The target was acetyl-coenzyme A synthetase from Stegodyphus dumicola, possibly a single domain of it.

Target sequence: MQHPAVHEVAVVGAPDPLRGAKVKAYVVLQDGWEATETLVRELQQHAKRLTAPYKYPREIEFVHTLPKTFSGKVKRDILRKHAENGEGSWE

Starting nanobody sequence: DVQLVESGGGVVQPGGSLRLSCVASGYPVRLLSVGWYRQAPGKEREKVAHISSGGQTKYADSAKGRFTISRDESKNTVYLQMNSLRPEDTAAYYCRASNVQTGGSYWGQGTLVTVSS

Co-folded model of the target and the binder:
């Protein structure tokens, strides 16, 4: 997801009552951007316009920082565990 | 380990206000996603408000316009300001935190809110 508001993003699969699974994005915003519902919708619409092989994120959570290995690789297993615990889901 | 302690519950009349506090220890609240939940007698626990570590807030339809979640990093505390309280808001209120760095989650022990005339 390439957007001026996005500093970093990681995308994982998350549980979804309707589909069994959904795409969830964890986004660290660039300085000066606010974590608003309007921005969530804008980022989702931006992702829909791309012809990338992955699906657009149905859920976006803004976070302060992403979990990373010592070498700087995003720990997606940790993000999947977090998404499975359901803290950020309203569906 | 993160420990959460709620306070600020009590008895108020309909139309009144309360501010609940959720104090975190053992980890900076800035790095946590925090939600407020409630459970009335005989009902399932429901989420009423949420603030992500990045500052994103969300509310249940029943809370929109009346409840405000906020965070004070200097006190390592998340608040739920509850205005225009109704008898149906009567419940035990719990905070829950999740840590995106570990995937772990933690519950507080709850604070009781009673809204009655």
């Amino acid at each position: 997801m390439q957007h001026p508001a996005v500093h970093e993003v990681a995308v994982v699969g998350a549980p979804d009552p309707l589909r069994g699974a959904k795409v969830k994005a964890y986004v660290v915003l660039q300085d000066g951007w606010e974590a608003t519902e309007t921005l969530v919708r804008e980022l989702q619409q931006h992702a829909k316009r791309l012809t990338a092989p992955y699906k657009y994120p149905r859920e976006i959570e803004f976070v302060h920082t992403l979990p990373k290995t010592f070498s700087g690789k995003v720990k997606r297993d940790i993000l999947r565990k977090h998404a499975e615990n359901g803290e950020g889901s309203w569906e | 380990d993160v420990q959460l302690v709620e306070s600020g519950g009590g008895v108020v009349q309909p139309g009144g206000s309360l501010r609940l506090s959720c104090v975190a220890s053992g980890y900076p609240v800035r790095l946590l996603s925090v939600g407020w939940y409630r459970q009335a007698p005989g009902k399932e626990r429901e989420k009423v408000a949420h603030i992500s570590s990045g500052g994103q807030t969300k509310y249940a339809d029943s809370a929109k316009g009346r409840f405000t979640i906020s965070r004070d990093e200097s006190k390592n505390t998340v608040y739920l300001q509850m205005n225009s309280l109704r008898p149906e808001d009567t419940a035990a209120y719990y905070c829950r935190a999740s840590n995106v760095q570990t995937g772990g989650s933690y519950w507080g022990q709850g604070t009781l809110v009673t809204v009655s005339s």

All structures and binding changes reported here were computational predictions, not experimental observations.

## Variant 1: Q56N, T102N

In the starting binder, the initial reference (numbered sequentially), CDR2 residue Gln56 hydrogen-bonded to the backbone of target Ile60 and Phe62 and packed against Phe62. Thr102 in CDR3 grazed target Ile78 and Lys81. The predicted outcome was a large loss. The binder adopted a different pose, with Asn56 brushing target Pro15 and Ala83 and Asn102 lacking stable contacts. Shortening residue 56 may have loosened an anchor.

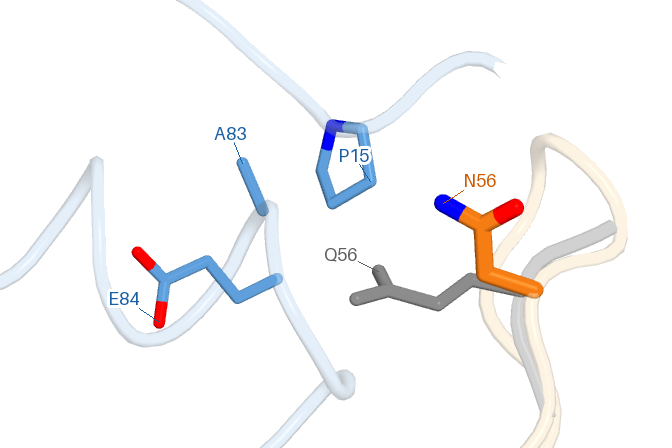
Q56N near target Pro15, Ala83 and Glu84, with the old binder laid onto the new pose (old side chain gray, new orange, target residues blue). These views use one predicted model apiece and draw its polar contacts as dashes; only those that persist from model to model count as bonds in the text.

## Variant 2: V34I, S98A

Binder Val34 (CDR1) grazed target Glu87, while Ser98 (CDR3) packed against it and hydrogen-bonded to target His82. With both edits installed, the binder was predicted to be about equivalent. Ile34 remained peripheral, and Ala98 kept the packing without the hydrogen bond, which therefore seemed dispensable.

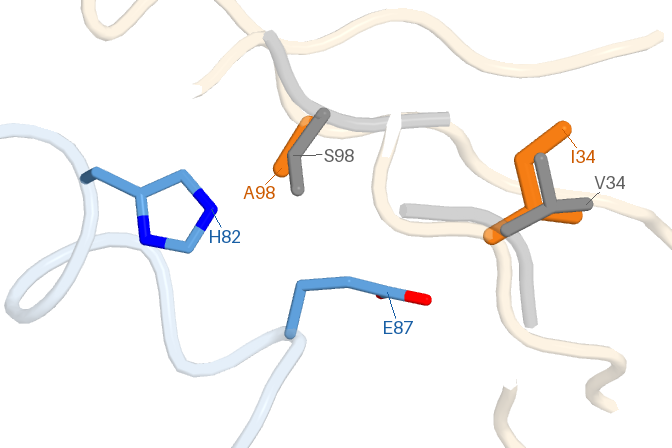
S98A and V34I with target His82 and Glu87.

## Variant 3: V100I, Q101L

In CDR3, Val100 packed against target Tyr26 and His82, and Gln101 lay against target Pro67 and hydrogen-bonded to the Thr65 backbone. These edits reduced predicted binding. Ile100 additionally reached target Val63 and Leu79, but Leu101 could only pack, and binder Arg96 lost its bond to the target Asn85 backbone. Losing the glutamine's hydrogen bond may have outweighed the added packing.

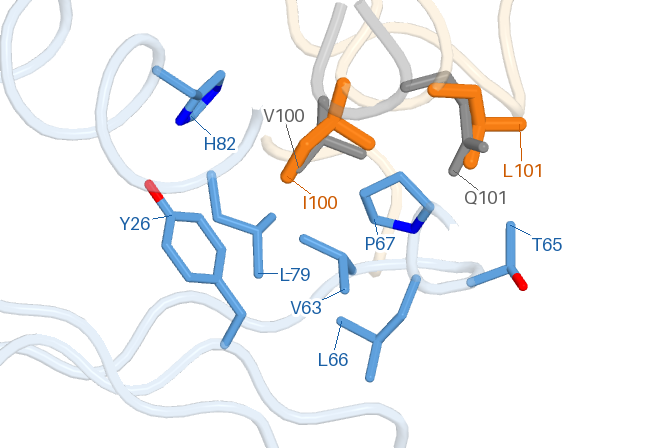
V100I and Q101L with target Val63, Thr65, Pro67, Leu79 and His82.

## Variant 4: R30K, V34I

In CDR1, Arg30 packed against target His64, and Val34 lightly touched target Glu87. Swapping in lysine and isoleucine left the binder predicted to bind much like the reference. Lys30 only skimmed His64, and Ile34 stayed marginal. Binder Lys47 and His50 gained polar contacts with Glu87 as Arg96 stopped packing against it, changes that may have offset one another.

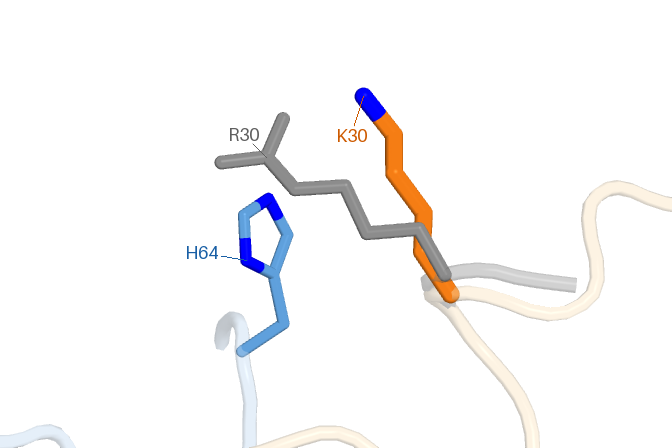
R30K beside target His64.

## Variant 5: H50I, V100I

Binder His50 (CDR2) rested against target Glu87 and Trp90, and Val100 against target Tyr26 and His82. Relative to the reference, the predicted outcome was a gain. Ile50 packed against target Gly88 and Trp90, and framework Ala60 also met Trp90. Ile100 contacted target Val63, Pro67, Leu79 and His82. Better nonpolar packing plausibly outweighed the hydrogen bonds lost by binder Ser33 and Arg96, although neither edit was isolated. This variant became the reference.

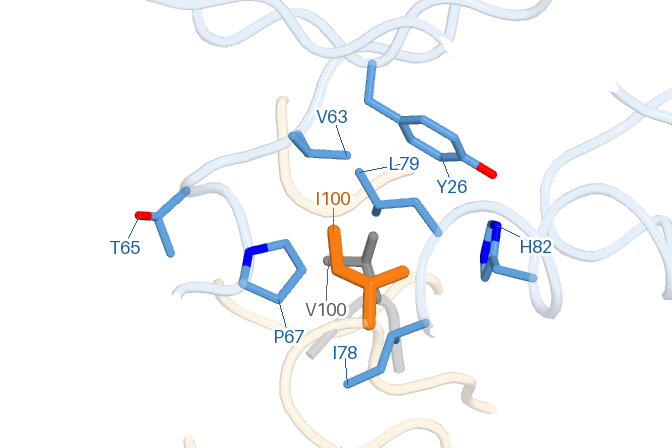
V100I among target Val63, Pro67, Leu79 and His82.

## Variant 6: G55N, Q56S

Binder Gly55 (CDR2) grazed target Ala35 and Phe62, and Gln56 bonded to the backbone of target Ile60 and Phe62. With these edits, the model yielded an inferior binder. Asn55 remained marginal. Ser56 kept the Phe62 contacts but lost the Ile60 bond, probably because serine was too short to span both.

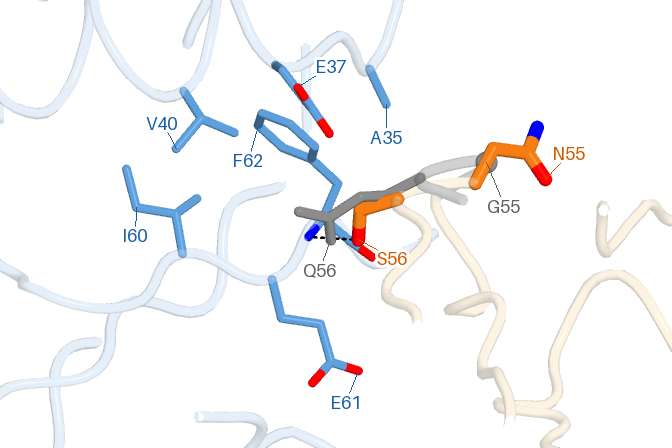
Q56S and G55N near target Ala35, Ile60 and Phe62.

## Variant 7: I50H, Q56N

Binder Ile50 packed against target Gly88 and Trp90, while Gln56 bridged the backbone of target Ile60 and Phe62. The edits sharply reduced predicted binding. His50 kept the same partners, whereas Asn56 gained packing with target Ala35 but lost the Ile60 bond. Either the shorter amide or the more polar residue beside Trp90 could have been responsible.

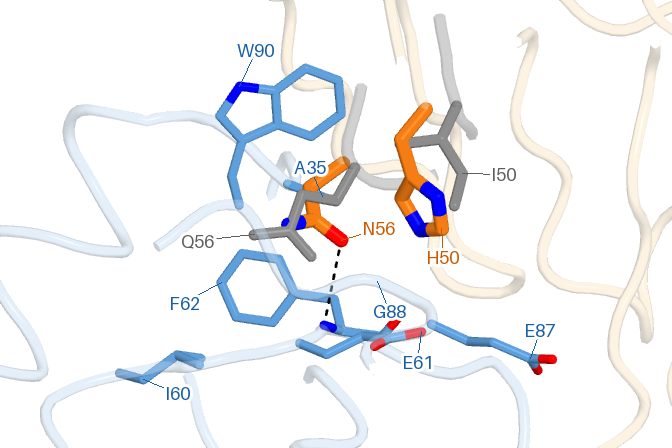
Q56N and I50H with target Ala35, Ile60, Phe62, Gly88 and Trp90.

## Variant 8: Q56S, S105D

Binder Gln56 held the target strand at Ile60 and Phe62, and Ser105 (CDR3) brushed target Glu87. After the swap, the binder was predicted to be much weaker. Ser56 again missed Ile60, Asp105 made no lasting contact, and binder Arg30, Ile50 and Ser98 lost packing. Repulsion between Asp105 and Glu87 may have compounded the lost bond.

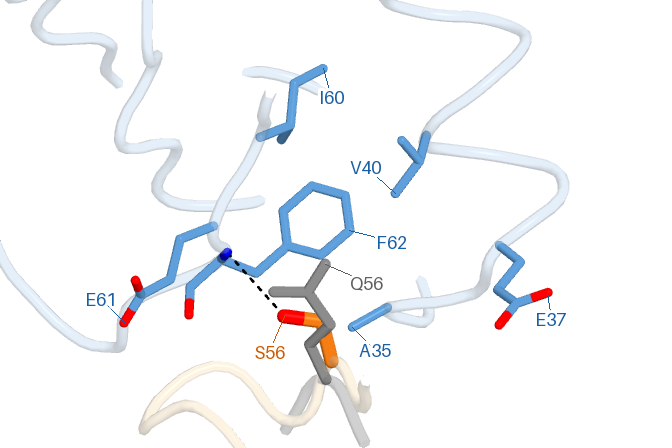
Q56S beside target Ile60, Glu61 and Phe62.

## Variant 9: S33I, I50H

Binder Ser33 (CDR1) lightly touched target Glu61 and Gly88, and Ile50 lay against Gly88 and Trp90. The computed outcome was a loss. Ile33 packed against target Glu61 and His82, and His50 hydrogen-bonded to Glu61 and the target Glu87 backbone. These additions apparently did not repay the contacts lost by binder Ala60, Ser98 and Ile100.

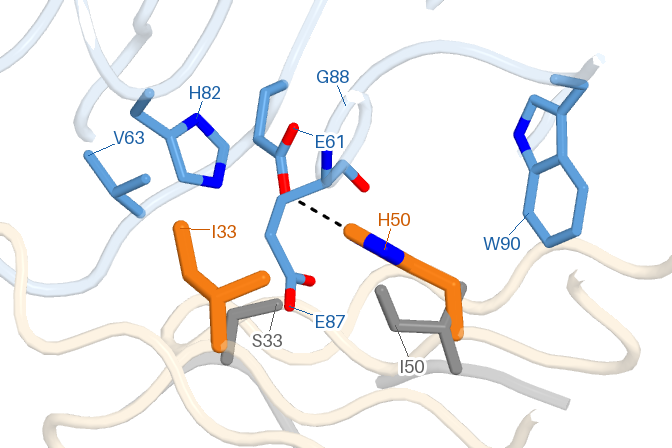
I50H and S33I with target Glu61, His82, Glu87 and Trp90.

## Variant 10: S53G, S105P

Binder Ser53 (CDR2) hydrogen-bonded to the target His64 backbone, and Ser105 grazed target Glu87. With both edits in place, the binder was predicted to be far inferior. No reliable pose emerged. Glycine removed a hydroxyl and proline restricted the backbone, either of which could have unsettled a binding loop.

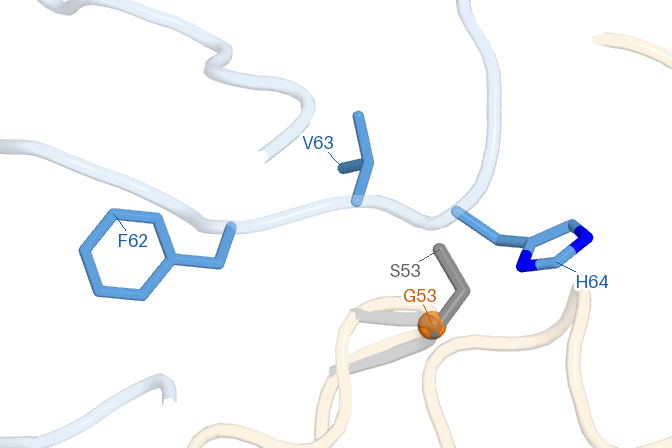
S53G laid onto the earlier design's pose, near target Phe62, Val63 and His64.

## Variant 11: R30S, Q56N

Binder Arg30 lay against target His64, and Gln56 bonded to the backbone of target Ile60 and Phe62. These edits greatly reduced modelled binding. Ser30 scarcely reached His64, and binder Ile50 and Ala60 lost packing with target Gly88 and Trp90, respectively. Asn56 kept both hydrogen bonds this time, so broken bonds alone could not explain the poor showing of asparagine variants.

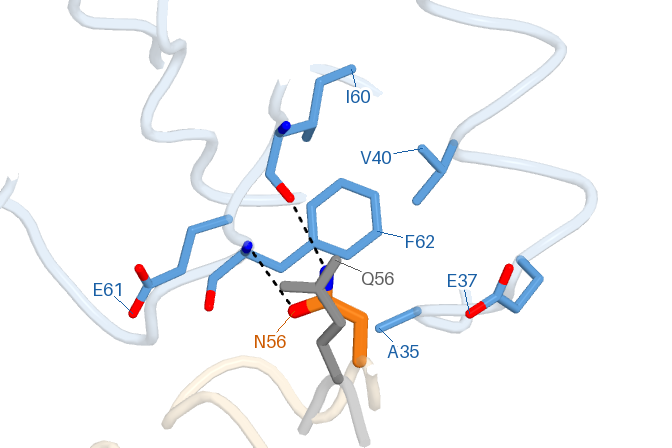
Q56N beside target Ile60, Glu61 and Phe62.

## Variant 12: S33K, T102I

Binder Ser33 skimmed target Glu61 and Gly88, and Thr102 skimmed target Ile78. Swapping in the larger residues gave a much weaker predicted binder. The model could not place it confidently. Lysine might have been crowded despite the nearby acidic residues, but the cause remained unresolved.

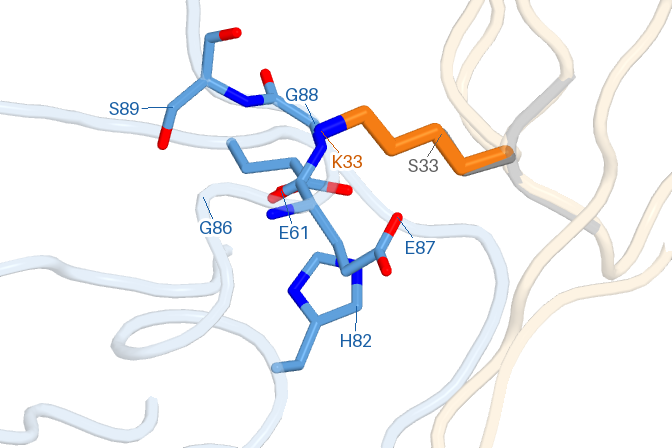
S33K laid onto the earlier design's pose, near target Glu61, His82, Glu87 and Gly88.

## Variant 13: G55L, R96L

Binder Gly55 grazed target Ala35 and Phe62, and Arg96 (CDR3) formed a salt bridge with target Glu87. Against the reference, the predicted outcome was a gain. Leu55 only brushed Ala35. Leu96 and framework Trp107 packed against Glu87, while binder Ser98 no longer did. Packing along the glutamate may have been worth more than the salt bridge, which carries a desolvation cost, though Leu55 could also have contributed. This variant became the reference.

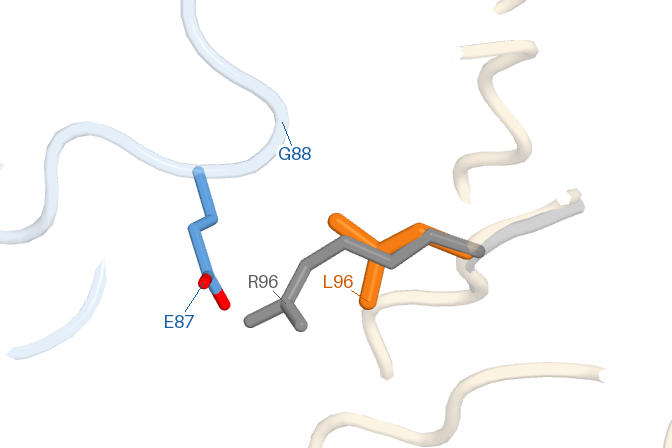
R96L with target Glu87 and Gly88.

## Variant 14: S53T, G54D

In CDR2, Ser53 bonded to the target His64 backbone, and Gly54 paired backbone to backbone with target Phe62. With these edits, the binder was predicted to be greatly inferior. Asp54 still bonded to Phe62, but Thr53 lost the His64 bond, and binder Ser52 and Gln56 lost their bonds to Phe62. Added bulk probably disturbed the loop's fit along the strand.

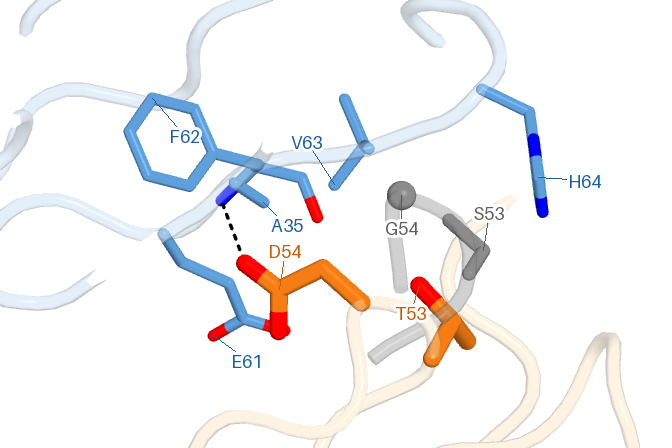
G54D and S53T along target Glu61, Phe62, Val63 and His64.

## Variant 15: S33I, S52D

Binder Ser33 grazed target Glu61 and Gly88, while Ser52 (CDR2) packed against Glu61 and bonded to the target Phe62 backbone. The pair sharply reduced predicted binding. No dependable pose was found. Ile33 had been accommodated in variant 9, so Asp52, a negative charge beside Glu61, was the likelier cause.

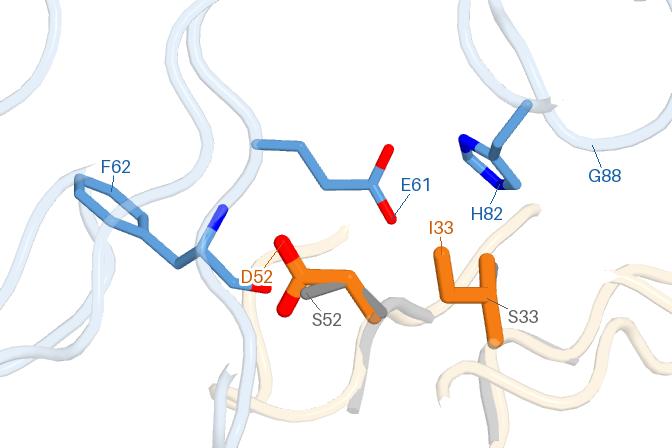
S52D and S33I laid onto the earlier design's pose, near target Glu61, Phe62 and His82.

## Variant 16: R30Q, S52N

Binder Arg30 packed against target His64, and Ser52 contacted target Glu61 and the Phe62 backbone. After the swap, the binder was predicted to be weaker. Gln30 only grazed His64, and Asn52 kept the Glu61 packing but lost the hydrogen bond. Similar loosening at position 30 had been tolerated in variant 4, which pointed tentatively to Asn52.

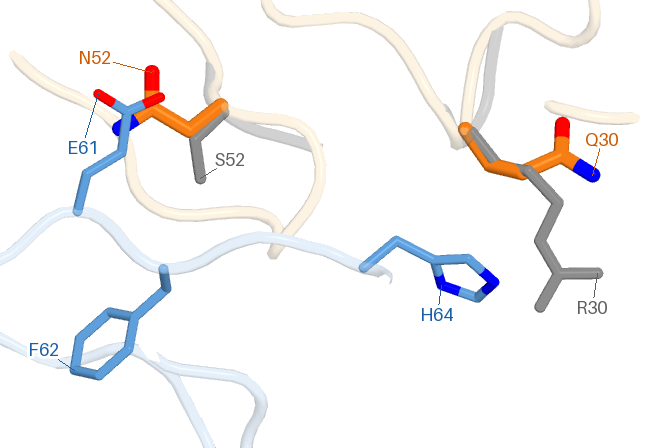
S52N and R30Q with target Glu61, Phe62 and His64.

## Variant 17: S52W, T102I

Binder Ser52 sat against target Glu61 and bonded to the Phe62 backbone, while Thr102 brushed target Ile78. The computed outcome was a large loss. No credible pose remained. Tryptophan was probably too large for the serine's site, although Ile102 had also appeared in an earlier variant without a reliable pose.

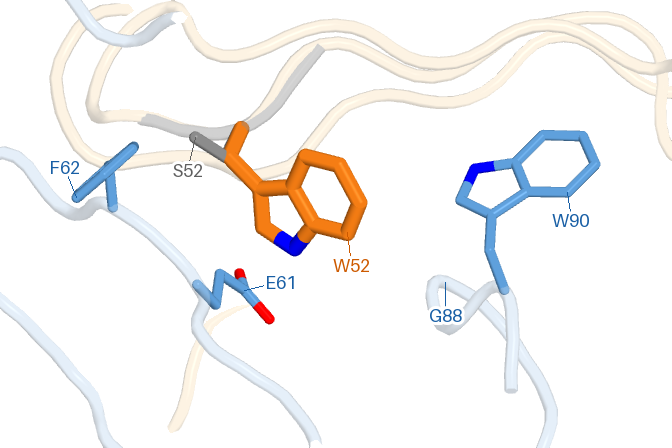
S52W laid onto the earlier design's pose, near target Glu61, Phe62, Gly88 and Trp90.

## Variant 18: L55P, I100D

Binder Leu55 grazed target Ala35, and Ile100 nestled among target Val63, Pro67, Leu79 and His82. With both edits installed, the model gave a far inferior binder. Its placement was uncertain. Aspartate would have buried a charge in a largely nonpolar site, and proline may have distorted CDR2.

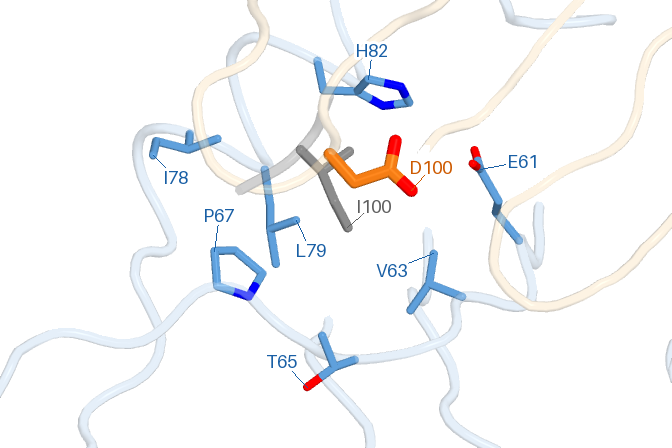
I100D laid onto the earlier design's pose, among target Val63, Pro67, Leu79 and His82.

## Variant 19: S53P, L55D

Binder Ser53 bonded to the target His64 backbone, and Leu55 lightly touched target Ala35. The edits greatly reduced predicted binding. Pro53 bonded to His64 through its own backbone, but Asp55 had no stable partner. Binder Ser52 lost its bond to target Phe62, and Arg30 and Ile100 lost some packing. Proline may have shifted the loop, at a cost that new contacts elsewhere did not offset.

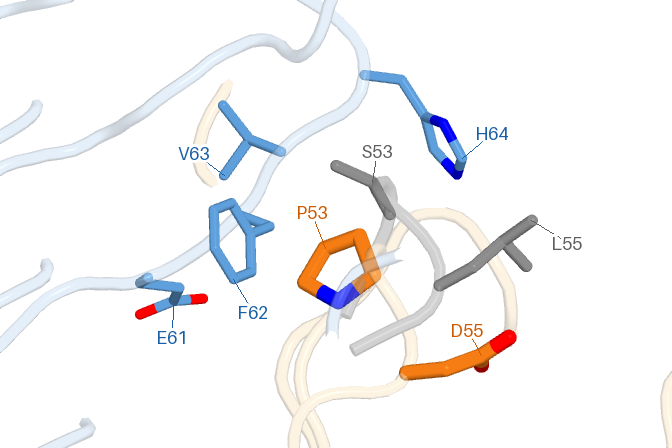
S53P and L55D along target Glu61, Phe62, Val63 and His64.

## Final design and target preferences

Variant 13 was the best design. It carried H50I, G55L, R96L and V100I, had a confidently modelled interface, and was predicted to bind better than the start.

Final sequence: DVQLVESGGGVVQPGGSLRLSCVASGYPVRLLSVGWYRQAPGKEREKVAIISSGLQTKYADSAKGRFTISRDESKNTVYLQMNSLRPEDTAAYYCLASNIQTGGSYWGQGTLVTVSS

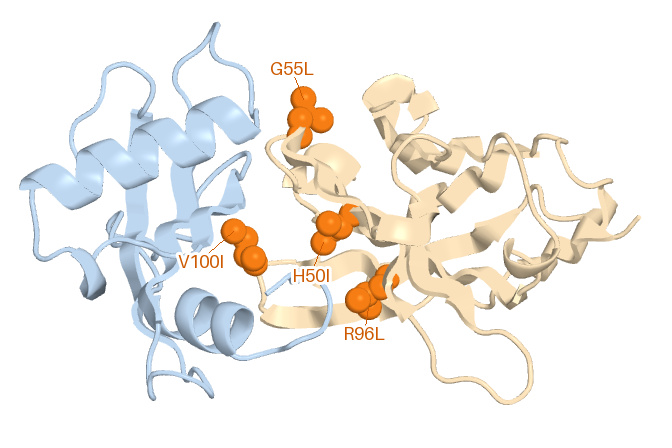
The final complex, with the target pale blue, the binder pale orange and side chains that differ from the start as orange spheres.

The predictions favored a compact CDR2 that hydrogen-bonded to the target backbone from Ile60 to His64, using binder Ser52, Ser53, Gly54 and the longer Gln56. Every variant that altered one of these fared worse, although each carried a second edit.

Elsewhere, the predictions favored aliphatic side chains: binder Ile50 against target Trp90, Leu96 against target Glu87, and Ile100 among target Val63, Pro67, Leu79 and His82. These arrived in pairs of edits, Leu96 with the peripheral Leu55, so their individual contributions remained uncertain. Binder Lys47, Lys58 and Ala60 also packed against Trp90, Arg30 and Leu31 lay against target His64, and Gln101 supplied a polar link to the target Thr65 backbone.

Conservative edits at binder positions 30, 34 and 98 were tolerated. The predictions argued against bulk at positions 52 to 54, a shorter residue at 56, prolines in the binding loops, and negative charge near target Glu61, Glu87 or the nonpolar site around binder residue 100.